# Mutating a nanobody against 5-carboxymethyl-2-hydroxymuconate isomerase

The target is a bacterial 5-carboxymethyl-2-hydroxymuconate isomerase: MPIITVSGIHNPSLDLNGLSKQIKRAVSGVGKLKLTEEQVTVFFPPDMNGIPHSEEIVVKIEGLFESPERTSAVRKTLANCVGAVVESFAREHLRHCRLIEVLVYEFRPATGFASIELKPEKEETQSD

The starting nanobody, numbered sequentially along its chain: EVQLVESGGGLVQAGGSLRLSCVASGITVYDSLLAWYRQPPGNERDWVATILFRAIRYADSVKGRFTVSRDNAKNTLYLQMNSLEPEDTATYYCWDYFNKIWGQGTLVTVSS

The predicted pose of the binder on its target:
Amino acid sequence: MPIITVSGIHNPSLDLNGLSKQIKRAVSGVGKLKLTEEQVTVFFPPDMNGIPHSEEIVVKIEGLFESPERTSAVRKTLANCVGAVVESFAREHLRHCRLIEVLVYEFRPATGFASIELKPEKEETQSD
Amino acid sequence: EVQLVESGGGLVQAGGSLRLSCVASGITVYDSLLAWYRQPPGNERDWVATILFRAIRYADSVKGRFTVSRDNAKNTLYLQMNSLEPEDTATYYCWDYFNKIWGQGTLVTVSS
């Protein structure tokens, strides 16, 4: 499950839910990744140093499991497609933004990984 | 229903130019995340270019030689291919990332 961290957006009034949705759709559209939108997590961390406007956006795509089909070419496609989504957002909403960088990191789960799923216990309800 | 229909492929000599078209229906090309991909004979589909609104990104192998454009009135995406090389020989496809729809493809053959 890849984690996408979008750093450098300092205006909390912007539609980040919409941006997150478009990023997830761009990732799932890179067919060789074999990822659904639900398998992608997107975060927008604040910068506590308080830069008043966004000049630079850094996107880190982490936790992308290695596979033979996820070649460097596929990862470059991923970086460029997510980059296009972020660039389109920045051109519309972030007039001071001058640089967008997208970094893709491979992950080998054998080196250290755990997945713990917490499902709420369901009550069965008789509808009649 | 979303459809993408490519056209404009053909045989061209090395150094030549060709313009491919992708006519869309069921979407608007301007606000869709669209791409050109190509599949060389016997190989996998390779990414060529991606466009969303005014953002355009190219693969390194085609940068400076290929240009993506749109005609919003005709709801059509274009790929202008200049300085063609034999390595550009492939079936070229439109792709809609959001709806996950391919076109049927158009064959480009570049002879040496």

All structures and binding outcomes here are computed, and none has been measured experimentally.

## Round 1: F98W

The binder's Phe98, in CDR3, rests against the target's Arg25. Does F98W do anything to binding?

Yes, it strengthens predicted binding, making this the current lead. Trp98 keeps that contact, reaches the target's Gln22 and makes a backbone hydrogen bond with Arg25. Elsewhere, binder Asp60 gains a salt bridge to target Lys76, and binder Lys100 meets target Gly29. The benefit may owe as much to these adjustments as to the larger ring.

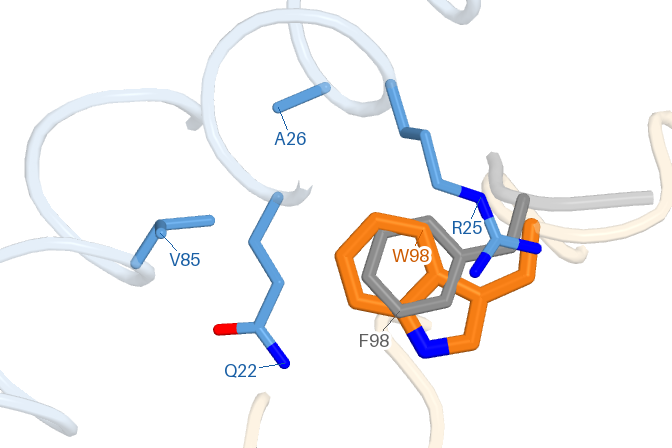
F98W beside target Gln22, Arg25 and Ala26, with the old side chain gray, the new one orange and target residues blue. These views use one predicted model apiece and draw its polar contacts as dashes; the text counts only contacts that most of the models share.

## Round 2: T50R

The binder's Thr50, in CDR2, sits against target Cys81. Could T50R boost affinity?

No, predicted binding falls sharply. The model cannot place the binder with confidence, perhaps because a long, charged arginine does not fit a pocket suited to threonine.

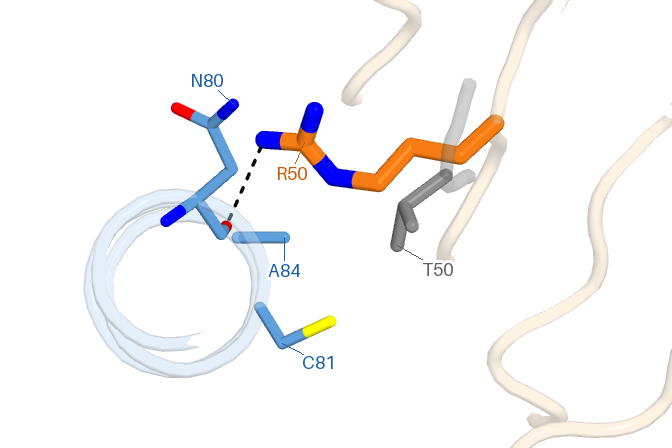
T50R with target Asn80, Cys81 and Ala84.

## Round 3: R57Q

Arg57, in the binder's CDR2, lies against target Asn80 and hydrogen-bonds to it. Is R57Q a good idea or a bad one?

A bad one: predicted binding plunges, and no reliable pose emerges. Glutamine can form hydrogen bonds too, but may lack the reach or charge needed here.

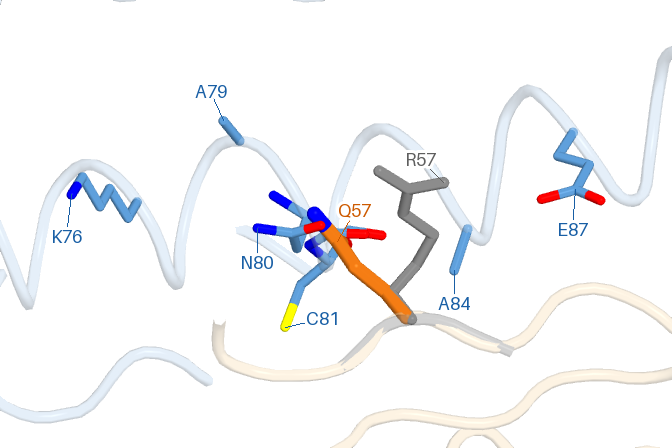
R57Q overlaid on the earlier pose, near target Asn80, Ala84 and Glu87.

## Round 4: W98R

The binder's Trp98 touches target Gln22 and Arg25. Does W98R change binding?

Yes, it greatly weakens it in the model. Arg98 still touches Arg25, but the Gln22 contact and backbone hydrogen bond disappear. Two positive charges now sit close together and probably repel.

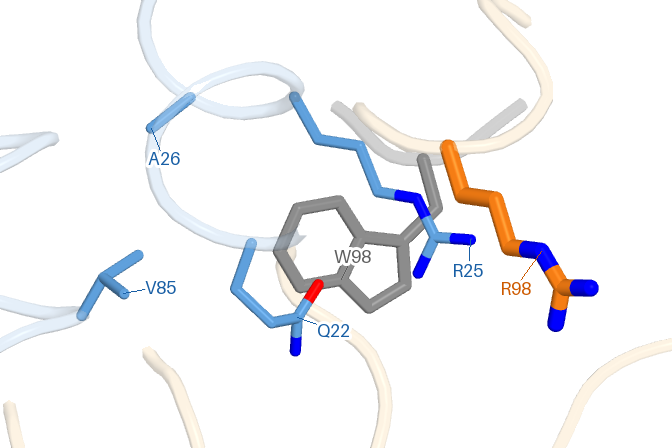
W98R with target Gln22, Arg25 and Ala26.

## Round 5: N99Y

Asn99, in the binder's CDR3, only grazes target Arg25. Could N99Y tighten the interaction?

No, binding is expected to drop. Tyr99 finds no lasting partner, while neighboring Lys100 gains a salt bridge to target Glu37 and loses touch with Gly29. The bulky ring may disturb the loop, though the contacts leave the cause unclear.

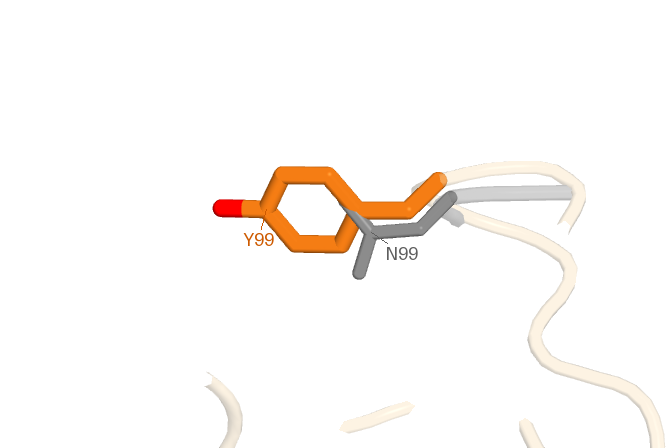
N99Y, with no target residue near enough to draw.

## Round 6: L52S

The binder's Leu52, in CDR2, nestles against target Val85 and Ser88, with a backbone hydrogen bond to the latter. Is L52S a good move?

No, predicted affinity falls steeply, and the binder's placement becomes uncertain. Small, polar serine probably cannot replace leucine's hydrophobic cover over Val85.

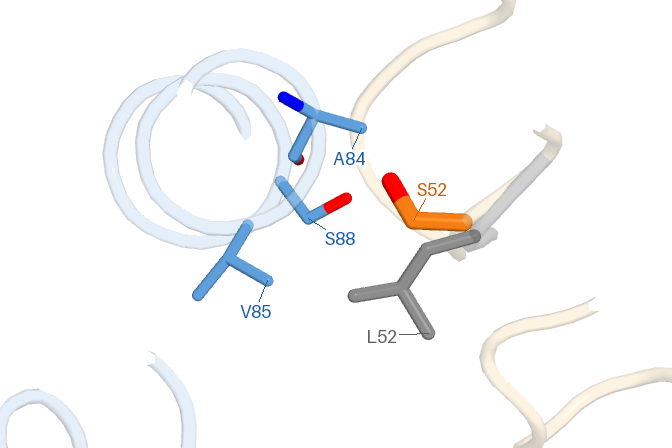
L52S overlaid on the earlier pose, with target Ala84, Val85 and Ser88.

## Round 7: Y97R

Tyr97, in the binder's CDR3, covers target Ala26, Gly29 and Cys81. Does Y97R make any difference?

Yes, predicted binding is far weaker, with no dependable pose. These small, uncharged residues likely suit a flat ring and offer nothing to balance arginine's charge.

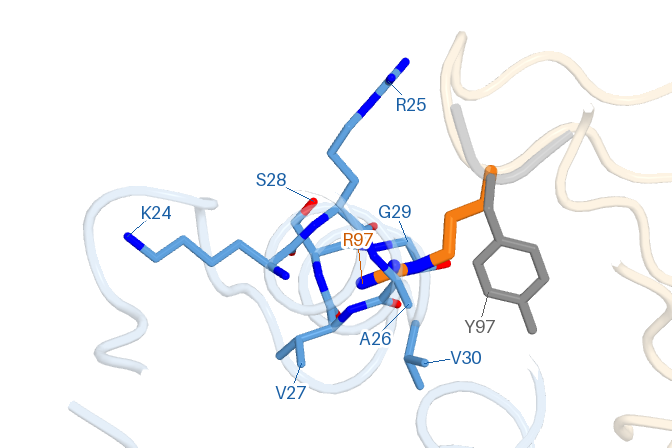
Y97R overlaid on the earlier pose, near target Ala26, Gly29 and Val30.

## Round 8: K100A

The binder's Lys100, in CDR3, hydrogen-bonds to target Ser28 and leans on both Ser28 and Gly29. Could K100A improve binding?

No, it lowers predicted affinity. Ala100 keeps no consistent contact with the target, presumably because it lacks lysine's length and hydrogen-bonding tip.

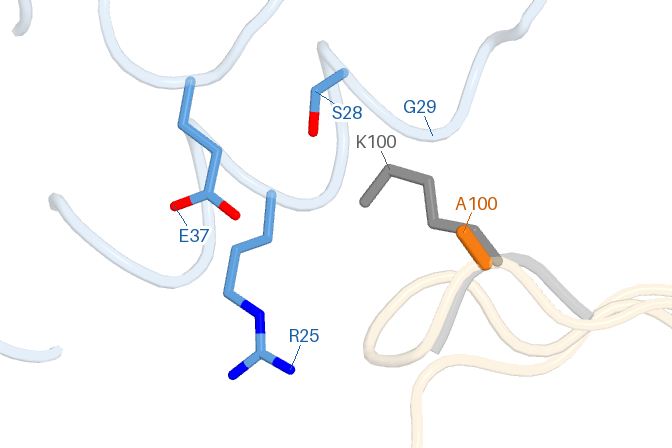
K100A with target Ser28, Gly29 and Glu37.

## Round 9: T50S

Back to the binder's Thr50, which touches target Cys81. Good idea or bad idea to try T50S?

Bad idea: modelled binding drops heavily. Ser50 hardly reaches Cys81, suggesting that threonine's methyl group fills an important space. With arginine also faring poorly, this position seems to need a close fit.

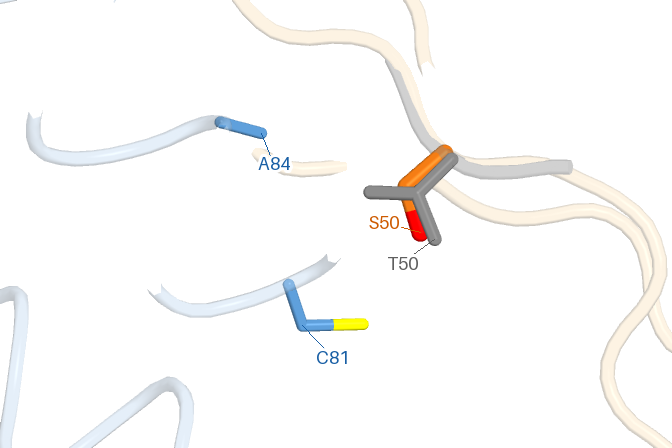
T50S with target Cys81 and Ala84.

## Round 10: R54D

The binder's Arg54, in CDR2, sits near another positive charge, target Arg91. Does R54D affect binding?

Yes, it severely weakens predicted binding, and the model settles on no convincing pose. Reversing the charge might have relieved repulsion, so the contacts do not explain this loss.

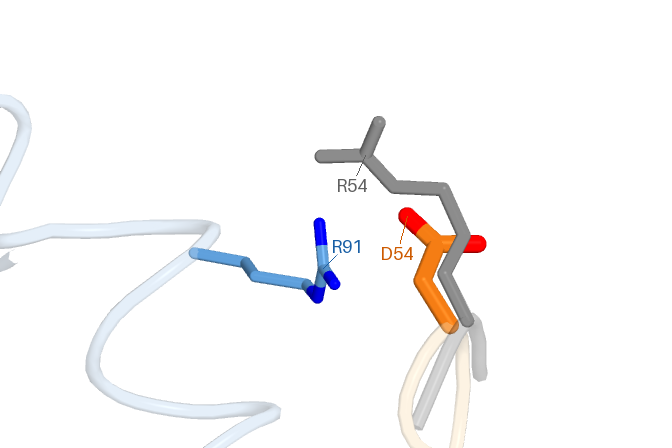
R54D overlaid on the earlier pose, beside target Arg91.

## Round 11: F53S

Phe53, in the binder's CDR2, just brushes target Ser88. Could F53S raise affinity?

Yes, predicted binding improves, and this becomes the current lead, carrying F98W and F53S. Ser53 touches Ser88 just as lightly. However, binder Ala55 now settles against Ser88, while Leu52 loses its backbone hydrogen bond there. Removing an underused ring may let the loop reseat.

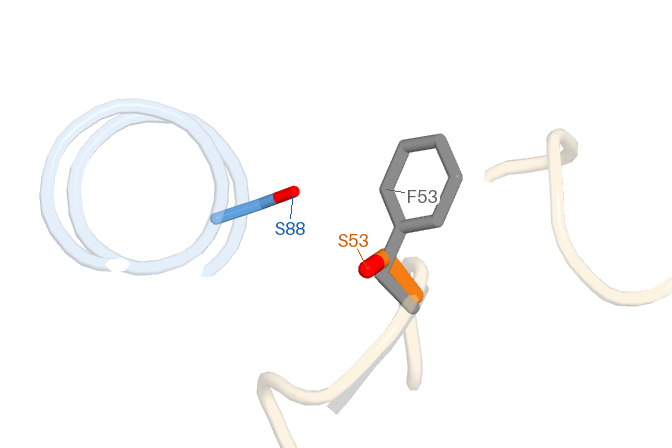
F53S with target Ser88.

## Round 12: W98F

The binder's Trp98 still contacts target Gln22 and Arg25. Is reverting it with W98F a good idea or a bad one?

Neither, really. Predicted binding holds steady, and the current lead keeps Trp98. Phe98 now makes the same contacts, backbone hydrogen bond included. With Ser53 present, either aromatic ring appears sufficient.

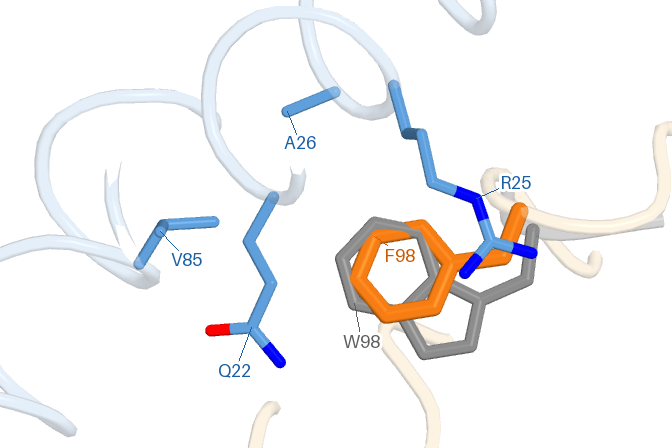
W98F with target Gln22, Arg25 and Ala26.

## Round 13: R54A

In the current lead, binder Arg54 lies along target Arg91 and hydrogen-bonds to its backbone. Does R54A do anything to binding?

Not really, the prediction is about level, so Arg54 stays. Ala54 only skims target Glu87 and Arg91. Losing the hydrogen bond may be offset by removing repulsion between the arginines.

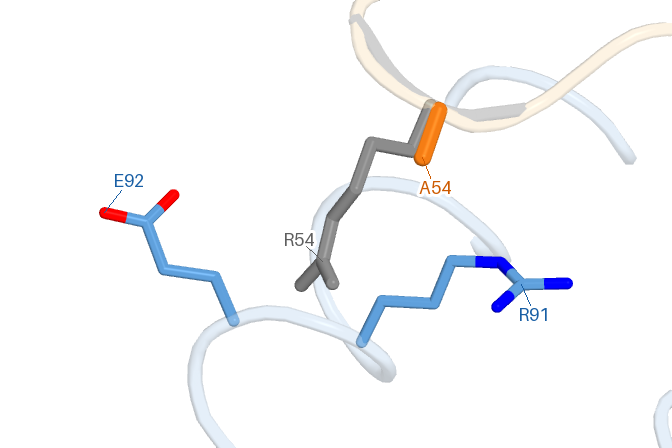
R54A with target Arg91 and Glu92.

## Round 14: R54D

Binder Arg54 has those same contacts with target Arg91. Could R54D boost binding now that Ser53 is next door?

No, predicted binding stays about level, and the current lead stands. Asp54 makes only glancing contact with target Glu87 and Arg91. The same mutation was very costly beside Phe53, so its effect seems to depend on the surrounding loop.

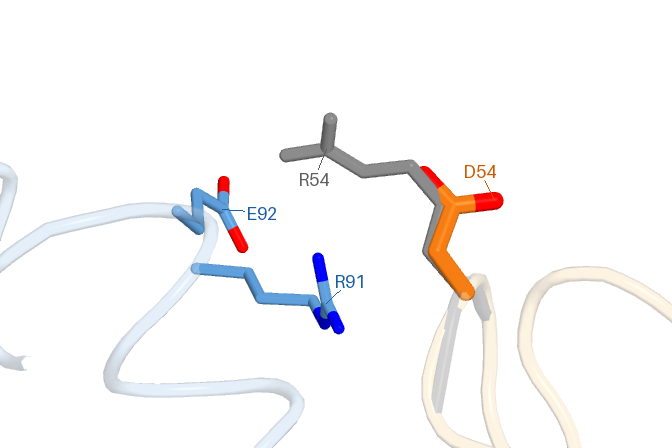
R54D with target Arg91 and Glu92.

## Round 15: R57N

The binder's Arg57 hydrogen-bonds to target Asn80 and rests on Asn80 and Ala84. Is R57N a good swap?

No, computed affinity drops a long way. Asn57 still touches Asn80 but loses the hydrogen bond and the Ala84 contact. As with glutamine, a shorter, neutral amide seems unable to do arginine's job.

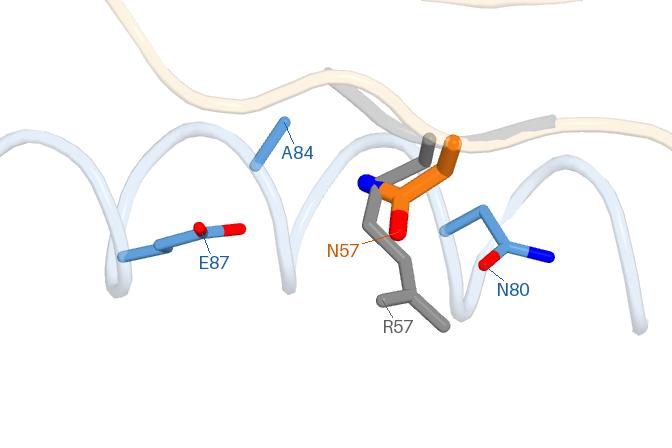
R57N with target Asn80, Ala84 and Glu87.

## Round 16: A55K

Ala55, in the binder's CDR2, tucks against target Ala84, Glu87 and Ser88. Does A55K shift binding?

Yes, predicted binding becomes much weaker, leaving no trustworthy pose. Lysine could in principle pair with Glu87, but there is probably too little room this close to the helix.

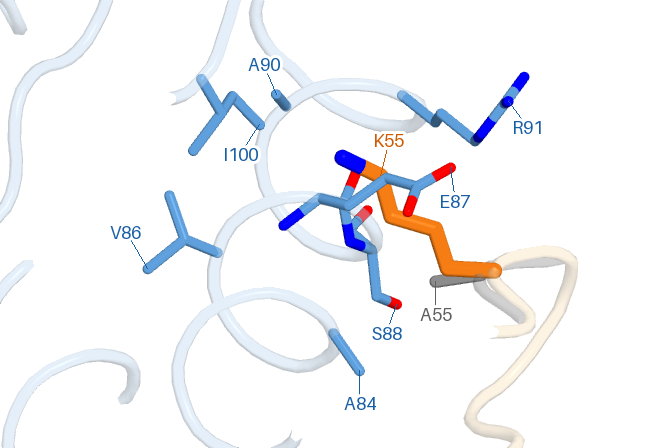
A55K overlaid on the earlier pose, near target Ala84, Glu87 and Ser88.

## Round 17: Y97F

The binder's Tyr97 lies over target Ala26, Gly29 and Cys81. Could Y97F strengthen binding?

Yes, predicted affinity rises, and the mutation joins the current lead. Phe97 preserves those contacts, and the binder's framework Trp47 now reaches Cys81 too. Shedding the hydroxyl likely suits this largely nonpolar patch, consistent with arginine's poor showing.

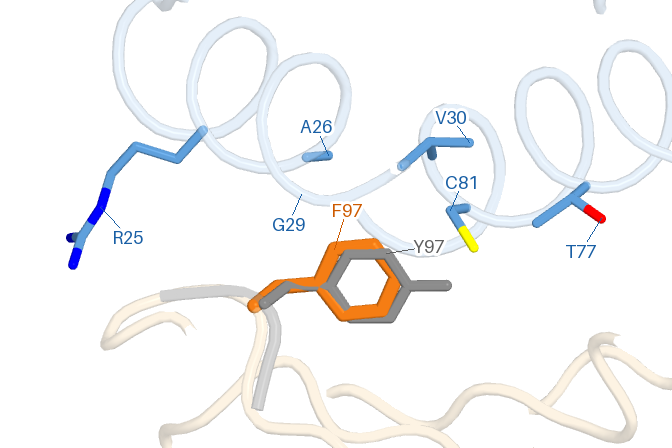
Y97F with target Ala26, Gly29, Val30 and Cys81.

## What this target wants

The best design combines F53S, Y97F and F98W. Its interface is modelled with confidence, and it is predicted to bind far better than the starting nanobody.

Its sequence is: EVQLVESGGGLVQAGGSLRLSCVASGITVYDSLLAWYRQPPGNERDWVATILSRAIRYADSVKGRFTVSRDNAKNTLYLQMNSLEPEDTATYYCWDFWNKIWGQGTLVTVSS

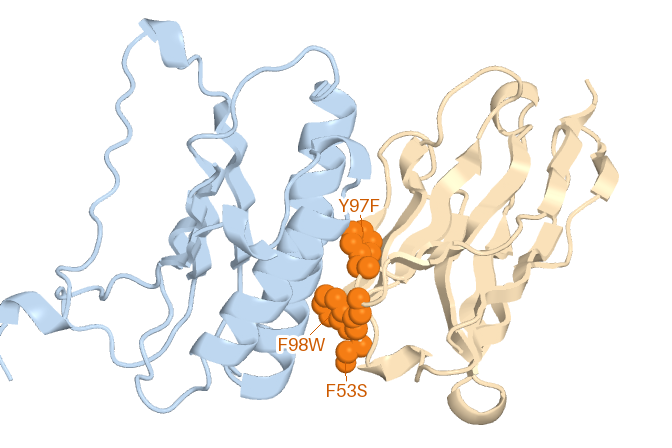
The whole complex, with the target pale blue, the binder pale orange and side chains that differ from the start as orange spheres.

The predictions favor a binder that fits closely against the target's helices. In CDR3, that means phenylalanine at 97 over target Ala26, Gly29 and Cys81, an aromatic ring at 98 against Arg25, and lysine at 100 to reach Ser28. Asparagine is preferred to tyrosine at 99.

In CDR2, they favor threonine at 50 against target Cys81, hydrophobic leucine at 52 against Val85, small alanine at 55, and arginine at 57 to hydrogen-bond with Asn80. Serine beats phenylalanine at 53, and with it in place, position 54 tolerates arginine, alanine or aspartate.

The binder's Leu33, Trp47 and Trp95 add packing, while its Glu44 and Asp60 form salt bridges with target Lys32 and Lys76. These positions were never mutated, so their importance is untested.

The predictions argue against shortening binder residues 50, 52, 57 or 100, and against long, positively charged side chains at 50, 55, 97 or 98, where they risk crowding, a buried charge or repulsion from the target's Arg25.